The target is the RNA polymerase sigma-70 ECF-like HTH domain-containing protein from the bacterium Planctomyces sp. SH-PL14, and the sequence here may be one domain of it. Helix-turn-helix domains of this family typically help sigma factors recognize promoter DNA.

Target sequence: MSGLPDDYEARLAVLEDPTLKRVAILGLEGLDVIDIAGILGVTQVYVRRRLQIIRLIWAEKWSPPDFGQPDGLPR

The binder is a nanobody, a single antibody domain that reaches its target mainly through three loops, CDR1 to CDR3. Residues are numbered sequentially along each chain.

Starting nanobody: QVQLQESGGGLVQAGGSLRLTCALSERMSDDDVLGWFRQPPGKEREFVASLLVSDGSTHYTDSVKGRFTISRDNAENTLYLQMNSLKTEDTAVYYCAALVWRGTPRVPDSLYWGQGTQVTVSS

In silico complex, binder last:
């Protein structure tokens, strides 16, 4: 149980697609793309695609964006 | 810093169609993710669709599958959402979004939003 983020349940709840949820669970437990792909019996590309979708969905709720421009310069 | 500008919203009868357009100020890289979100009246903003820049693969929330299509035009740097068979439940402010990889491990991804475009579906 130690090491899971405080918002673990909320992060999983917004992922309705079970293929995203399975990848997210393993990623939150600290596994990398190679290990996740091996466990799920899928390609690393499959895992990376899901992680990108998950990042977008989570960034909406757990990112500090404003509808205006963030302060600071492009980097 | 990516600027996004949505257009194409409006009032439409149930069963109708609309095509939303999002003009992006910059070309996206293979590590970037594009998407559409919506905020129905009195509800939190929710995910609608995403498109991966690297290979064009798409993902949709269940309530829009088979009715909405996300696509982009690489030459015009434009993201689209084709909305068919519209329902009153699709009434919302629609936002395009870009998740941009910053290229260093110390800087997290940046999420950029458009201003939103109102879609109203009447019965």
């Amino acid at each position: 149980m130690s090491g899971l983020p405080d918002d673990y349940e909320a992060r999983l709840a917004v992922l309705e697609d079970p293929t995203l949820k399975r990848v997210a669970i393993l990623g939150l437990e600290g596994l990398d793309v190679i290990d996740i792909a091996g466990i799920l019996g899928v390609t690393q590309v499959y895992v990376r695609r899901r992680l990108q979708i998950i990042r977008l969905i989570w960034a909406e709720k757990w990112s500090p964006p404003d509808f205006g421009q963030p302060d600071g310069l492009p980097r | 810093q990516v600027q996004l500008q949505e257009s194409g919203g409006g009032l439409v009868q149930a069963g109708g169609s609309l095509r939303l357009t999002c003009a992006l100020s910059e070309r996206m890289s293979d590590d970037d993710v594009l998407g559409w979100f919506r905020q129905p009246p009195g509800k939190e903003r929710e995910f609608v669709a995403s498109l991966l820049v690297s290979d064009g693969s798409t993902h949709y929330t269940d309530s829009v599958k088979g009715r909405f299509t996300i696509s982009r035009d690489n030459a015009e740097n434009t993201l689209y959402l084709q909305m068919n068979s519209l329902k009153t439940e699709d009434t919302a402010v629609y936002y395009c979004a870009a998740l941009v990889w910053r290229g260093t491990p110390r800087v997290p991804d940046s999420l950029y939003w458009g201003q939103g475009t109102q879609v109203t579906v009447s019965s």

The site is mostly helical. It has an apolar strip (L20, I53, L56, I57, A59) bordered by charge: basic R49, R55 and K61, and acidic E60, with E16 and D17 in a nearby loop and R75 at the chain's end. The starting nanobody matches much of this pattern. Its V33, F47, L99 and L111 cover apolar surface, D55 pairs with R49, D109 with R55, E44 with K61, and R45 with E60. H59 packs on D17, L20 and I53.

All structures and outcomes here are computed, not measured, so an experiment could disagree with any of them.

## L to W at position 52

Position 52 lies in CDR2. L to W at position 52, within the binding region of the nanobody, is predicted to disfavor binding strongly, and the starting design stays in place. L52 packs on the target's R49 and Q52. With W52, the model no longer settles on a reliable placement, so there are no new contacts to read. Tryptophan is much larger than leucine, and its bulk is probably poorly accommodated here.

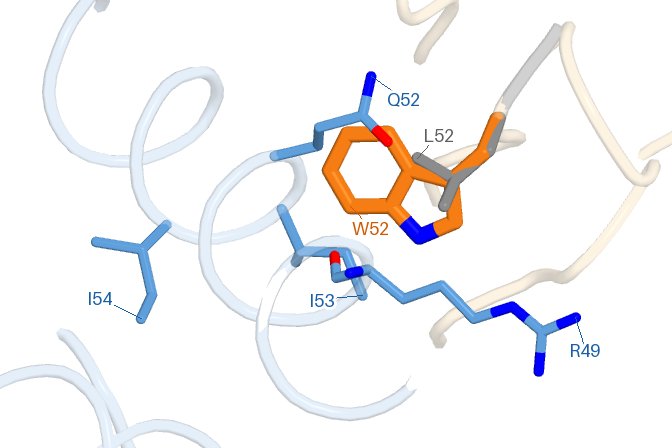
Close-up of L52W, laid onto the earlier design's pose, with the old side chain in gray, the new one in orange and target residues R49, Q52, I53 and I54 in blue. The close-ups each come from a single predicted structure, whose polar contacts are dashed; only those that persist from model to model count as bonds in the text.

## L to S at position 34, W to L at position 101

These two replacements, in CDR1 and CDR3, are made together. In this variant the bond with the target is predicted to be stronger than in the starting design, and both changes are carried forward. Residue 34 makes only slight contact with the target's L56 before and after. W101 grazes R55, while L101 lightly touches Q52, R55 and R75. The nanobody also shifts, and its D109 trades a salt bridge with R55 for one with R75. The gain may come from this resettling, but the pair doesn't show which replacement matters.

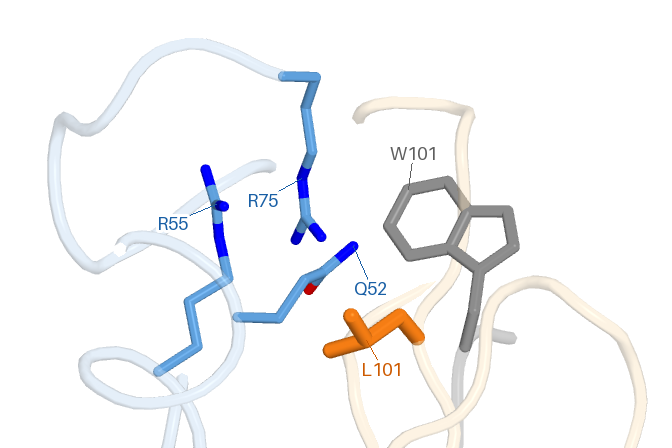
Close-up of W101L, with the old binder laid onto the new pose and target residues Q52, R55 and R75 drawn.

## L to V at position 111

Position 111 is in CDR3. The takeaway for L to V at position 111 is that binding is predicted to deteriorate, plainly though not drastically, so L111 stays. In the working design L111 packs on the target's A59. V111 keeps that contact and adds L56, so the contact list doesn't explain the loss. Valine is smaller and may fill the apolar surface less well, but that is only an inference.

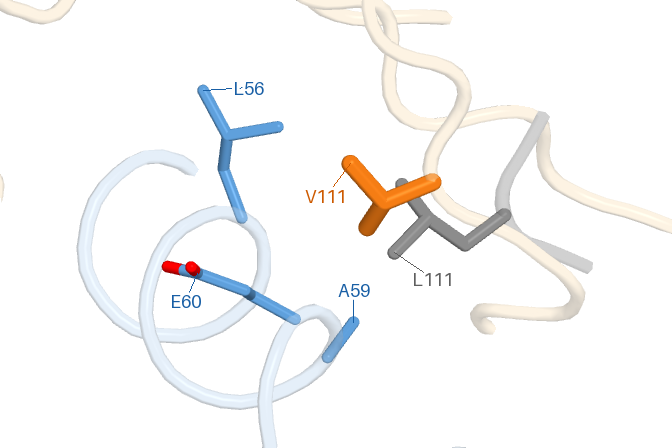
Close-up of L111V, with target residues L56, A59 and E60 drawn.

## V to D at position 33, L to V at position 99

One replacement is in CDR1, the other in CDR3. Their joint effect on binding is predicted to be strongly unfavorable, and neither is kept. V33 packs on the target's L56, and L99 covers R55, L56 and A59. With both changed, the model finds no dependable placement. An acidic side chain suits apolar L56 poorly, which may account for part of the loss. The shorter valine at 99 could also contribute, and this variant can't separate the two.

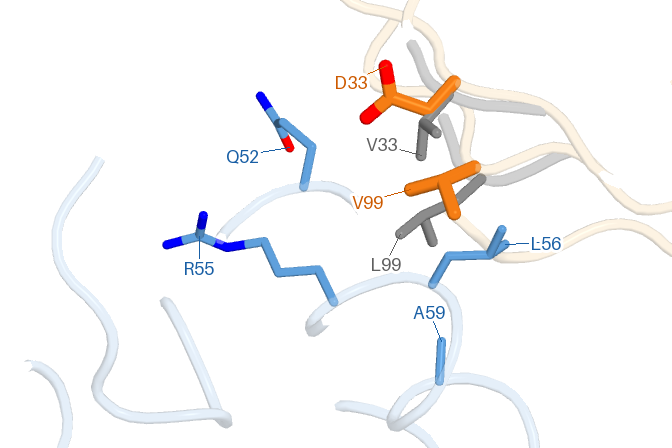
Close-up of L99V and V33D, laid onto the earlier design's pose, with target residues Q52, R55, L56 and A59 drawn.

## P to I at position 105, L to E at position 111

Both positions are in CDR3. Relative to the working design, the pair is predicted to weaken the association with the target by a large margin, and it is dropped. P105 only brushes the target's F67 and G68, whereas L111 packs on A59. The variant has no well-defined bound arrangement. A charged glutamate is a poor match for apolar A59, so it is a plausible contributor, but the replacement at 105 isn't tested alone.

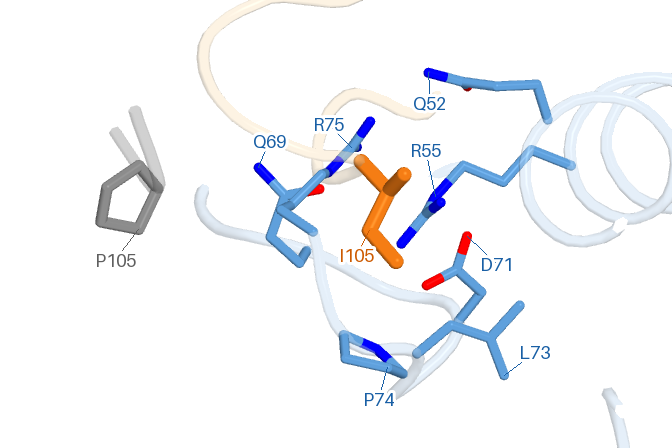
Close-up of P105I, laid onto the earlier design's pose, with target residues Q52, R55, Q69, D71, L73, P74 and R75 drawn.

## H to S at position 59, L to V at position 101

Here a CDR2 change joins one in CDR3. The modelled effect on target engagement is a large reduction from the working design, which remains unchanged. H59 hydrogen-bonds to the target's D17 and packs on D17, L20 and I53, while L101 makes light contact with Q52, R55 and R75. Neither new residue can be assigned contacts, because the placement is lost. Serine is too small to replace histidine's packing, a likely part of the problem, though the valine at 101 can't be cleared.

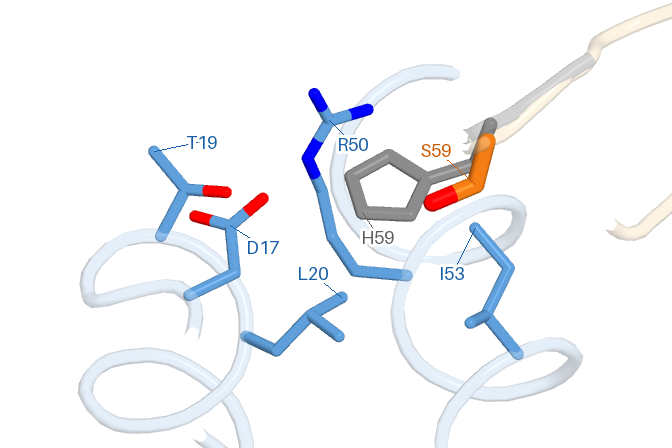
Close-up of H59S, laid onto the earlier design's pose, with target residues D17, T19, L20, R50 and I53 drawn.

## R to Q at position 102

Position 102 is in CDR3. R to Q at position 102 is predicted to have a neutral influence on binding, and the working design keeps its arginine. Neither side chain holds a lasting contact with the target. Elsewhere, the nanobody's D55 now packs on R49 as well, with no visible benefit. The positive charge at 102 therefore seems to do little for this interface.

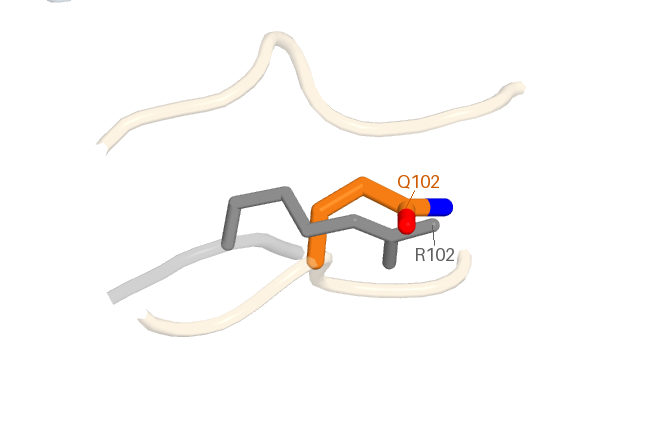
Close-up of R102Q, with no target residue close enough to be drawn.

## S to F at position 29

Position 29 is in CDR1. In the S to F variant the bond with the target is predicted to be stronger than in the working design, and F29 is carried forward. Yet neither S29 nor F29 has a steady contact with the target. The visible changes are in CDR3: L99 and L111 now pack on the target's P64, and D109 packs on P65. Any benefit is probably indirect, and the contacts don't show how F29 brings it about.

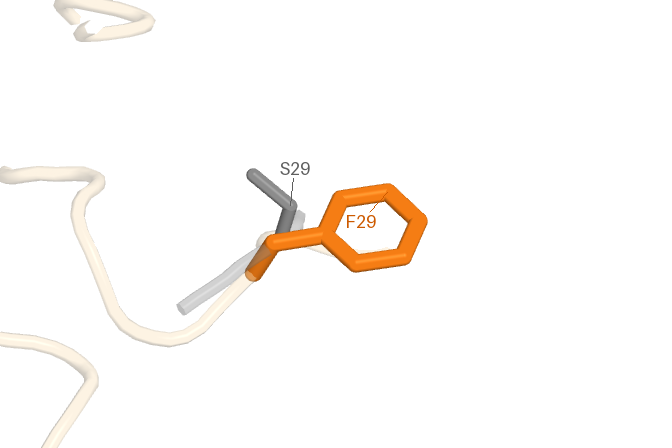
Close-up of S29F, with no target residue close enough to be drawn.

## D to G at position 55

Position 55 is in CDR2. The takeaway for D to G at position 55 is a large predicted deterioration in binding, so the aspartate stays. D55 forms a salt bridge with the target's R49, and G55 merely grazes that arginine. The nanobody also shifts, losing packing of F37 on E60, L99 on P64 and L101 on Q52. The simplest reading is that glycine, with no side chain, can't replace the charge pairing.

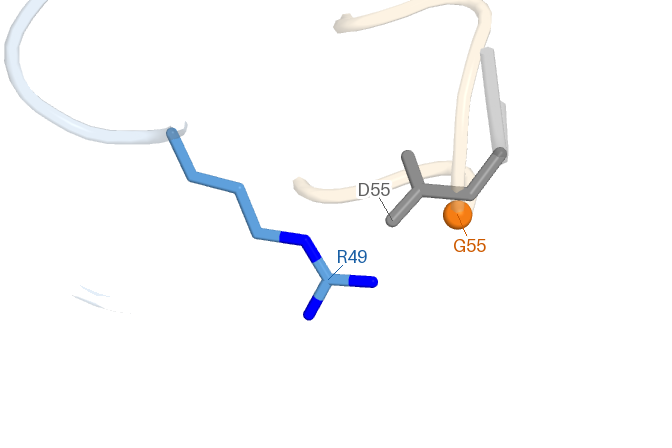
Close-up of D55G, with target residue R49 drawn.

## L to W at position 101

This replacement is in CDR3. Its effect on binding is predicted to be unfavorable, and L101 remains. L101 packs on the target's Q52 and R55. W101 keeps R55, gives up Q52 and reaches Q69 and P70. Meanwhile L99 loses P64, P108 loses D66 and D109 loses P65. The larger ring finds new partners, but apparently at the expense of neighboring CDR3 contacts. In this background, then, leucine is favored over the tryptophan of the starting design.

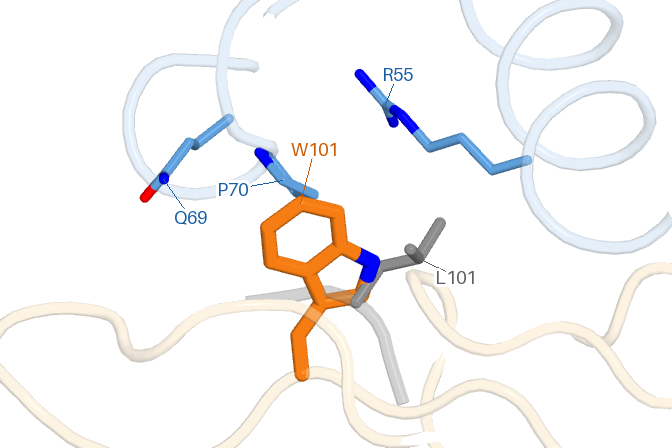
Close-up of L101W, with the old binder laid onto the new pose and target residues R55, Q69 and P70 drawn.

## D to Y at position 55, S to W at position 57

Both positions are in CDR2. Relative to the working design, this pair is predicted to weaken the association with the target greatly, and neither change is adopted. D55 is salt-bridged to the target's R49, which S57 touches only lightly. In the variant, the model can't place the nanobody reliably. Tyrosine lacks the negative charge that pairs with R49, a likely factor, but the bulky tryptophan may be just as important.

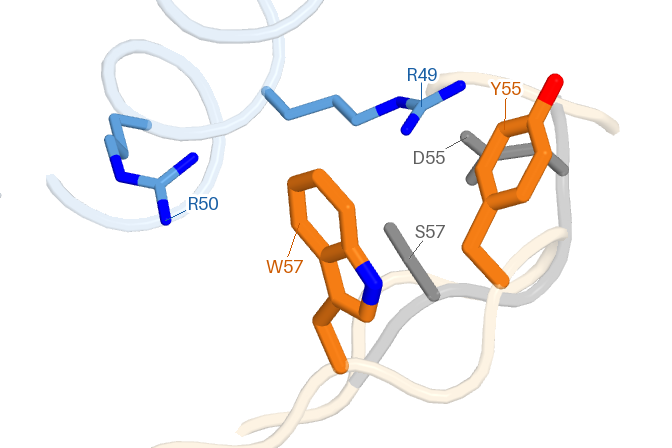
Close-up of S57W and D55Y, with target residues R49 and R50 drawn.

## L to R at position 101

Here the CDR3 leucine becomes a basic residue. Modelled target engagement is reduced relative to the working design, and L101 stays. R101 still packs on the target's R55 but loses Q52, and its positive charge sits near both R55 and R75. V33 gains packing on Q52, while L99 and L111 lose P64 and D109 loses P65. Repulsion between like charges is a reasonable explanation for the loss.

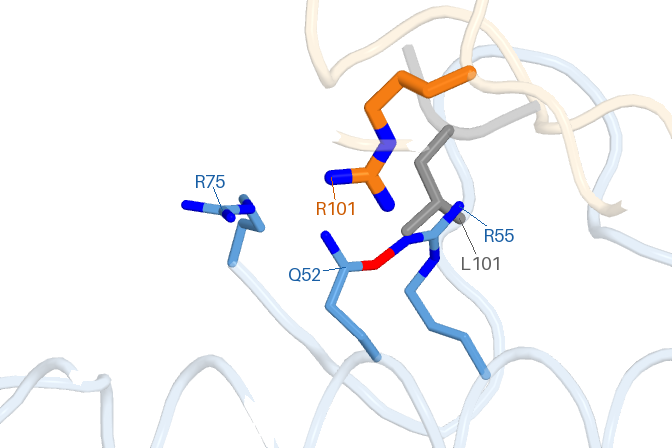
Close-up of L101R, with target residues Q52, R55 and R75 drawn.

## D to Q at position 55

In CDR2, D to Q at position 55 is predicted to disfavor binding strongly, and the working design is unchanged. The salt bridge to the target's R49 disappears, and Q55 makes no lasting contact in its place. L101 also loses Q52, D109 loses P65 and L111 loses P64. Glutamine is polar but uncharged, so polarity alone seems insufficient opposite this arginine.

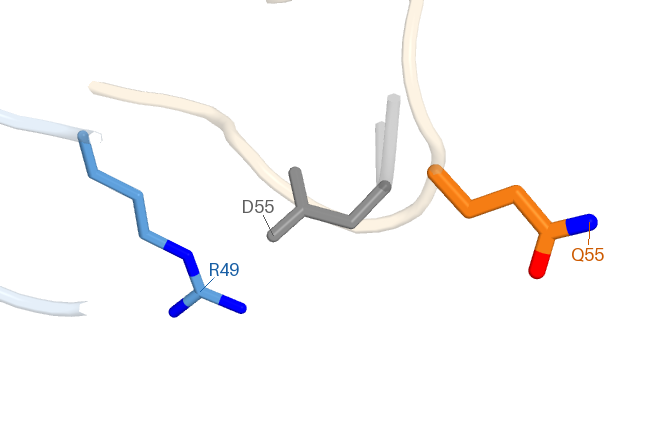
Close-up of D55Q, with target residue R49 drawn.

## G to T at position 35

Position 35 is in CDR1. In the G to T variant the bond with the target is predicted to be much weaker than in the working design, so G35 is retained. G35 makes only slight contact with the target's L56, and the variant yields no trustworthy placement. Threonine adds bulk that may not be tolerated, but the contacts don't reveal why so small a change costs so much.

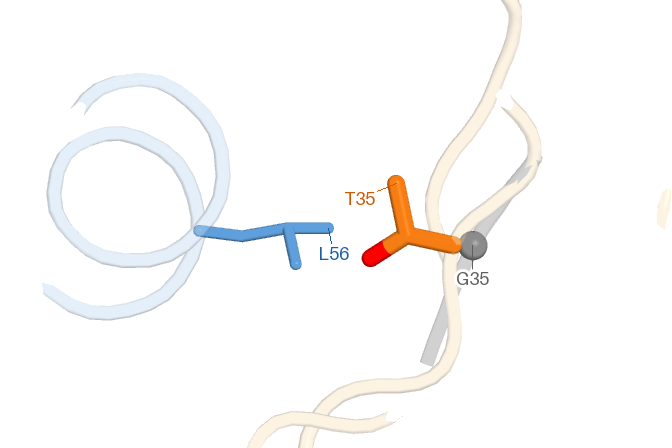
Close-up of G35T, laid onto the earlier design's pose, with target residue L56 drawn.

## D to Y at position 55

This is the CDR2 tyrosine replacement on its own. The takeaway is that binding is predicted to deteriorate sharply, and D55 stays. Y55 does pack on the target's R49, but the salt bridge is gone. F37 also loses E60, L99 loses P64 and P108 loses D66. Contact with the arginine's surface apparently doesn't make up for the missing negative charge.

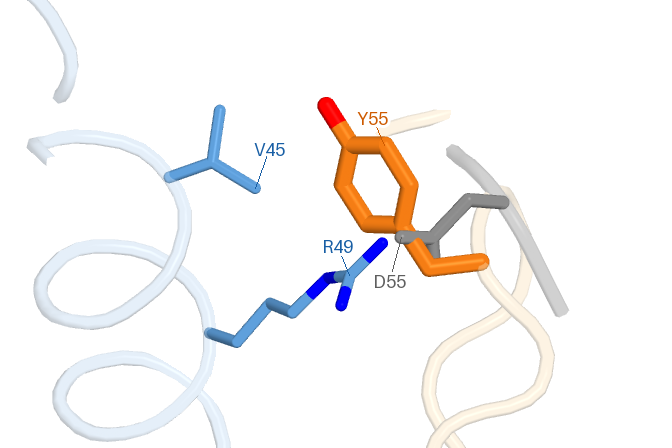
Close-up of D55Y, with target residues V45 and R49 drawn.

## D to E at position 55, L to I at position 99

A CDR2 change is paired with one in CDR3. Their joint effect on binding is predicted to be unfavorable, and neither is kept. E55 preserves the salt bridge with the target's R49 and adds R50. I99 still packs on R55 and L56 but loses A59 and P64. The nanobody shifts: D31 gains a salt bridge with R49, but its backbone hydrogen bond to Q52 is lost, as are E44's salt bridge with K61 and L52's packing on Q52. Negative charge at 55 is evidently not enough by itself, and the cause can't be assigned to either replacement.

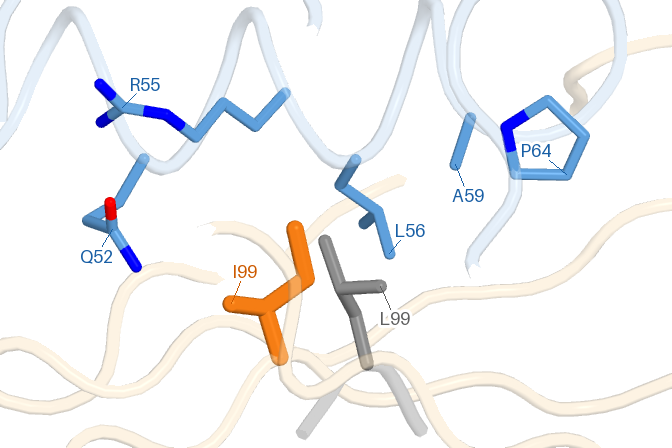
Close-up of L99I, with target residues Q52, R55, L56, A59 and P64 drawn.

## S to I at position 54

Position 54 is in CDR2. Relative to the working design, S to I at position 54 is predicted to strengthen the association with the target, and I54 is carried forward. S54 has no steady contact, whereas I54 packs on the target's R49, beside the D55 salt bridge. V33 gains Q52, D62 gains packing on E16 and L111 gains E60. In exchange, R45 loses packing on E60, H59 loses its hydrogen bond to D17 and L99 loses P64. The larger apolar side chain probably helps by covering the arginine's carbon chain.

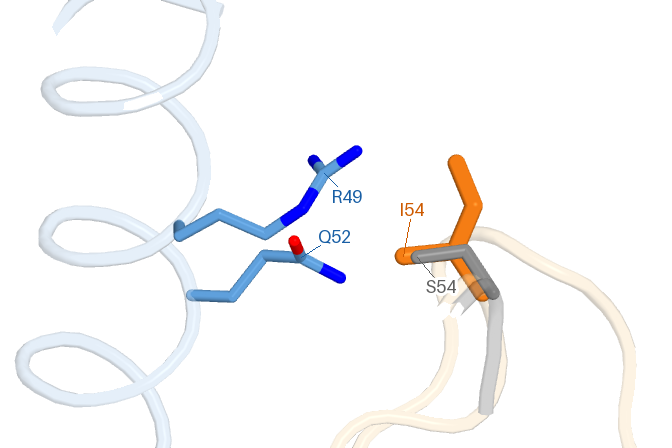
Close-up of S54I, with target residues R49 and Q52 drawn.

## The best design

The best design is the S54I variant, which also carries L34S, W101L and S29F. It is predicted to bind far better than the starting nanobody, though the model is only moderately confident in its interface.

Best nanobody: QVQLQESGGGLVQAGGSLRLTCALSERMFDDDVSGWFRQPPGKEREFVASLLVIDGSTHYTDSVKGRFTISRDNAENTLYLQMNSLKTEDTAVYYCAALVLRGTPRVPDSLYWGQGTQVTVSS

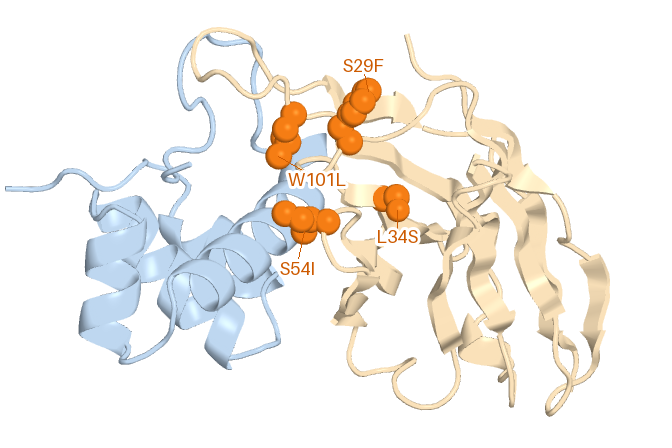
The whole final complex, with the target in pale blue, the binder in pale orange and the side chains that differ from the start shown as orange spheres.

## What this target wants from a binder

The predictions favor a nanobody that matches charge around the rim and covers the apolar strip between. The clearest requirement is aspartate at position 55, opposite the target's R49. Glycine, glutamine and tyrosine each cost a great deal there, and glutamate, tested only alongside L99I, also loses. Beside it, isoleucine at 54 adds useful cover over R49, while leucine at 52 is strongly preferred to tryptophan.

In CDR3, position 101 favors leucine over tryptophan or arginine. Leucine is also favored over valine at 111. Glutamate at 111 and valine or isoleucine at 99 appear only in losing pairs, so the case for leucine at 99 is suggestive. The same caution applies to V33, which faces L56, and to H59, which packs on D17, L20 and I53. G35 should stay small.

Several other partnerships persist in the best design but are never tested directly: E44 with K61, R45 with E60, D109 with R75, and F47 on I57. Keeping them is sensible, not proven. F29 is favored without touching the target, and position 102 appears tolerant, at least of glutamine.

What to avoid is removing the negative charge facing R49, placing positive charge near R55 and R75, or forcing bulk into positions 35 and 52. Acidic groups against the apolar strip also look unwise, though they were tried only in combination.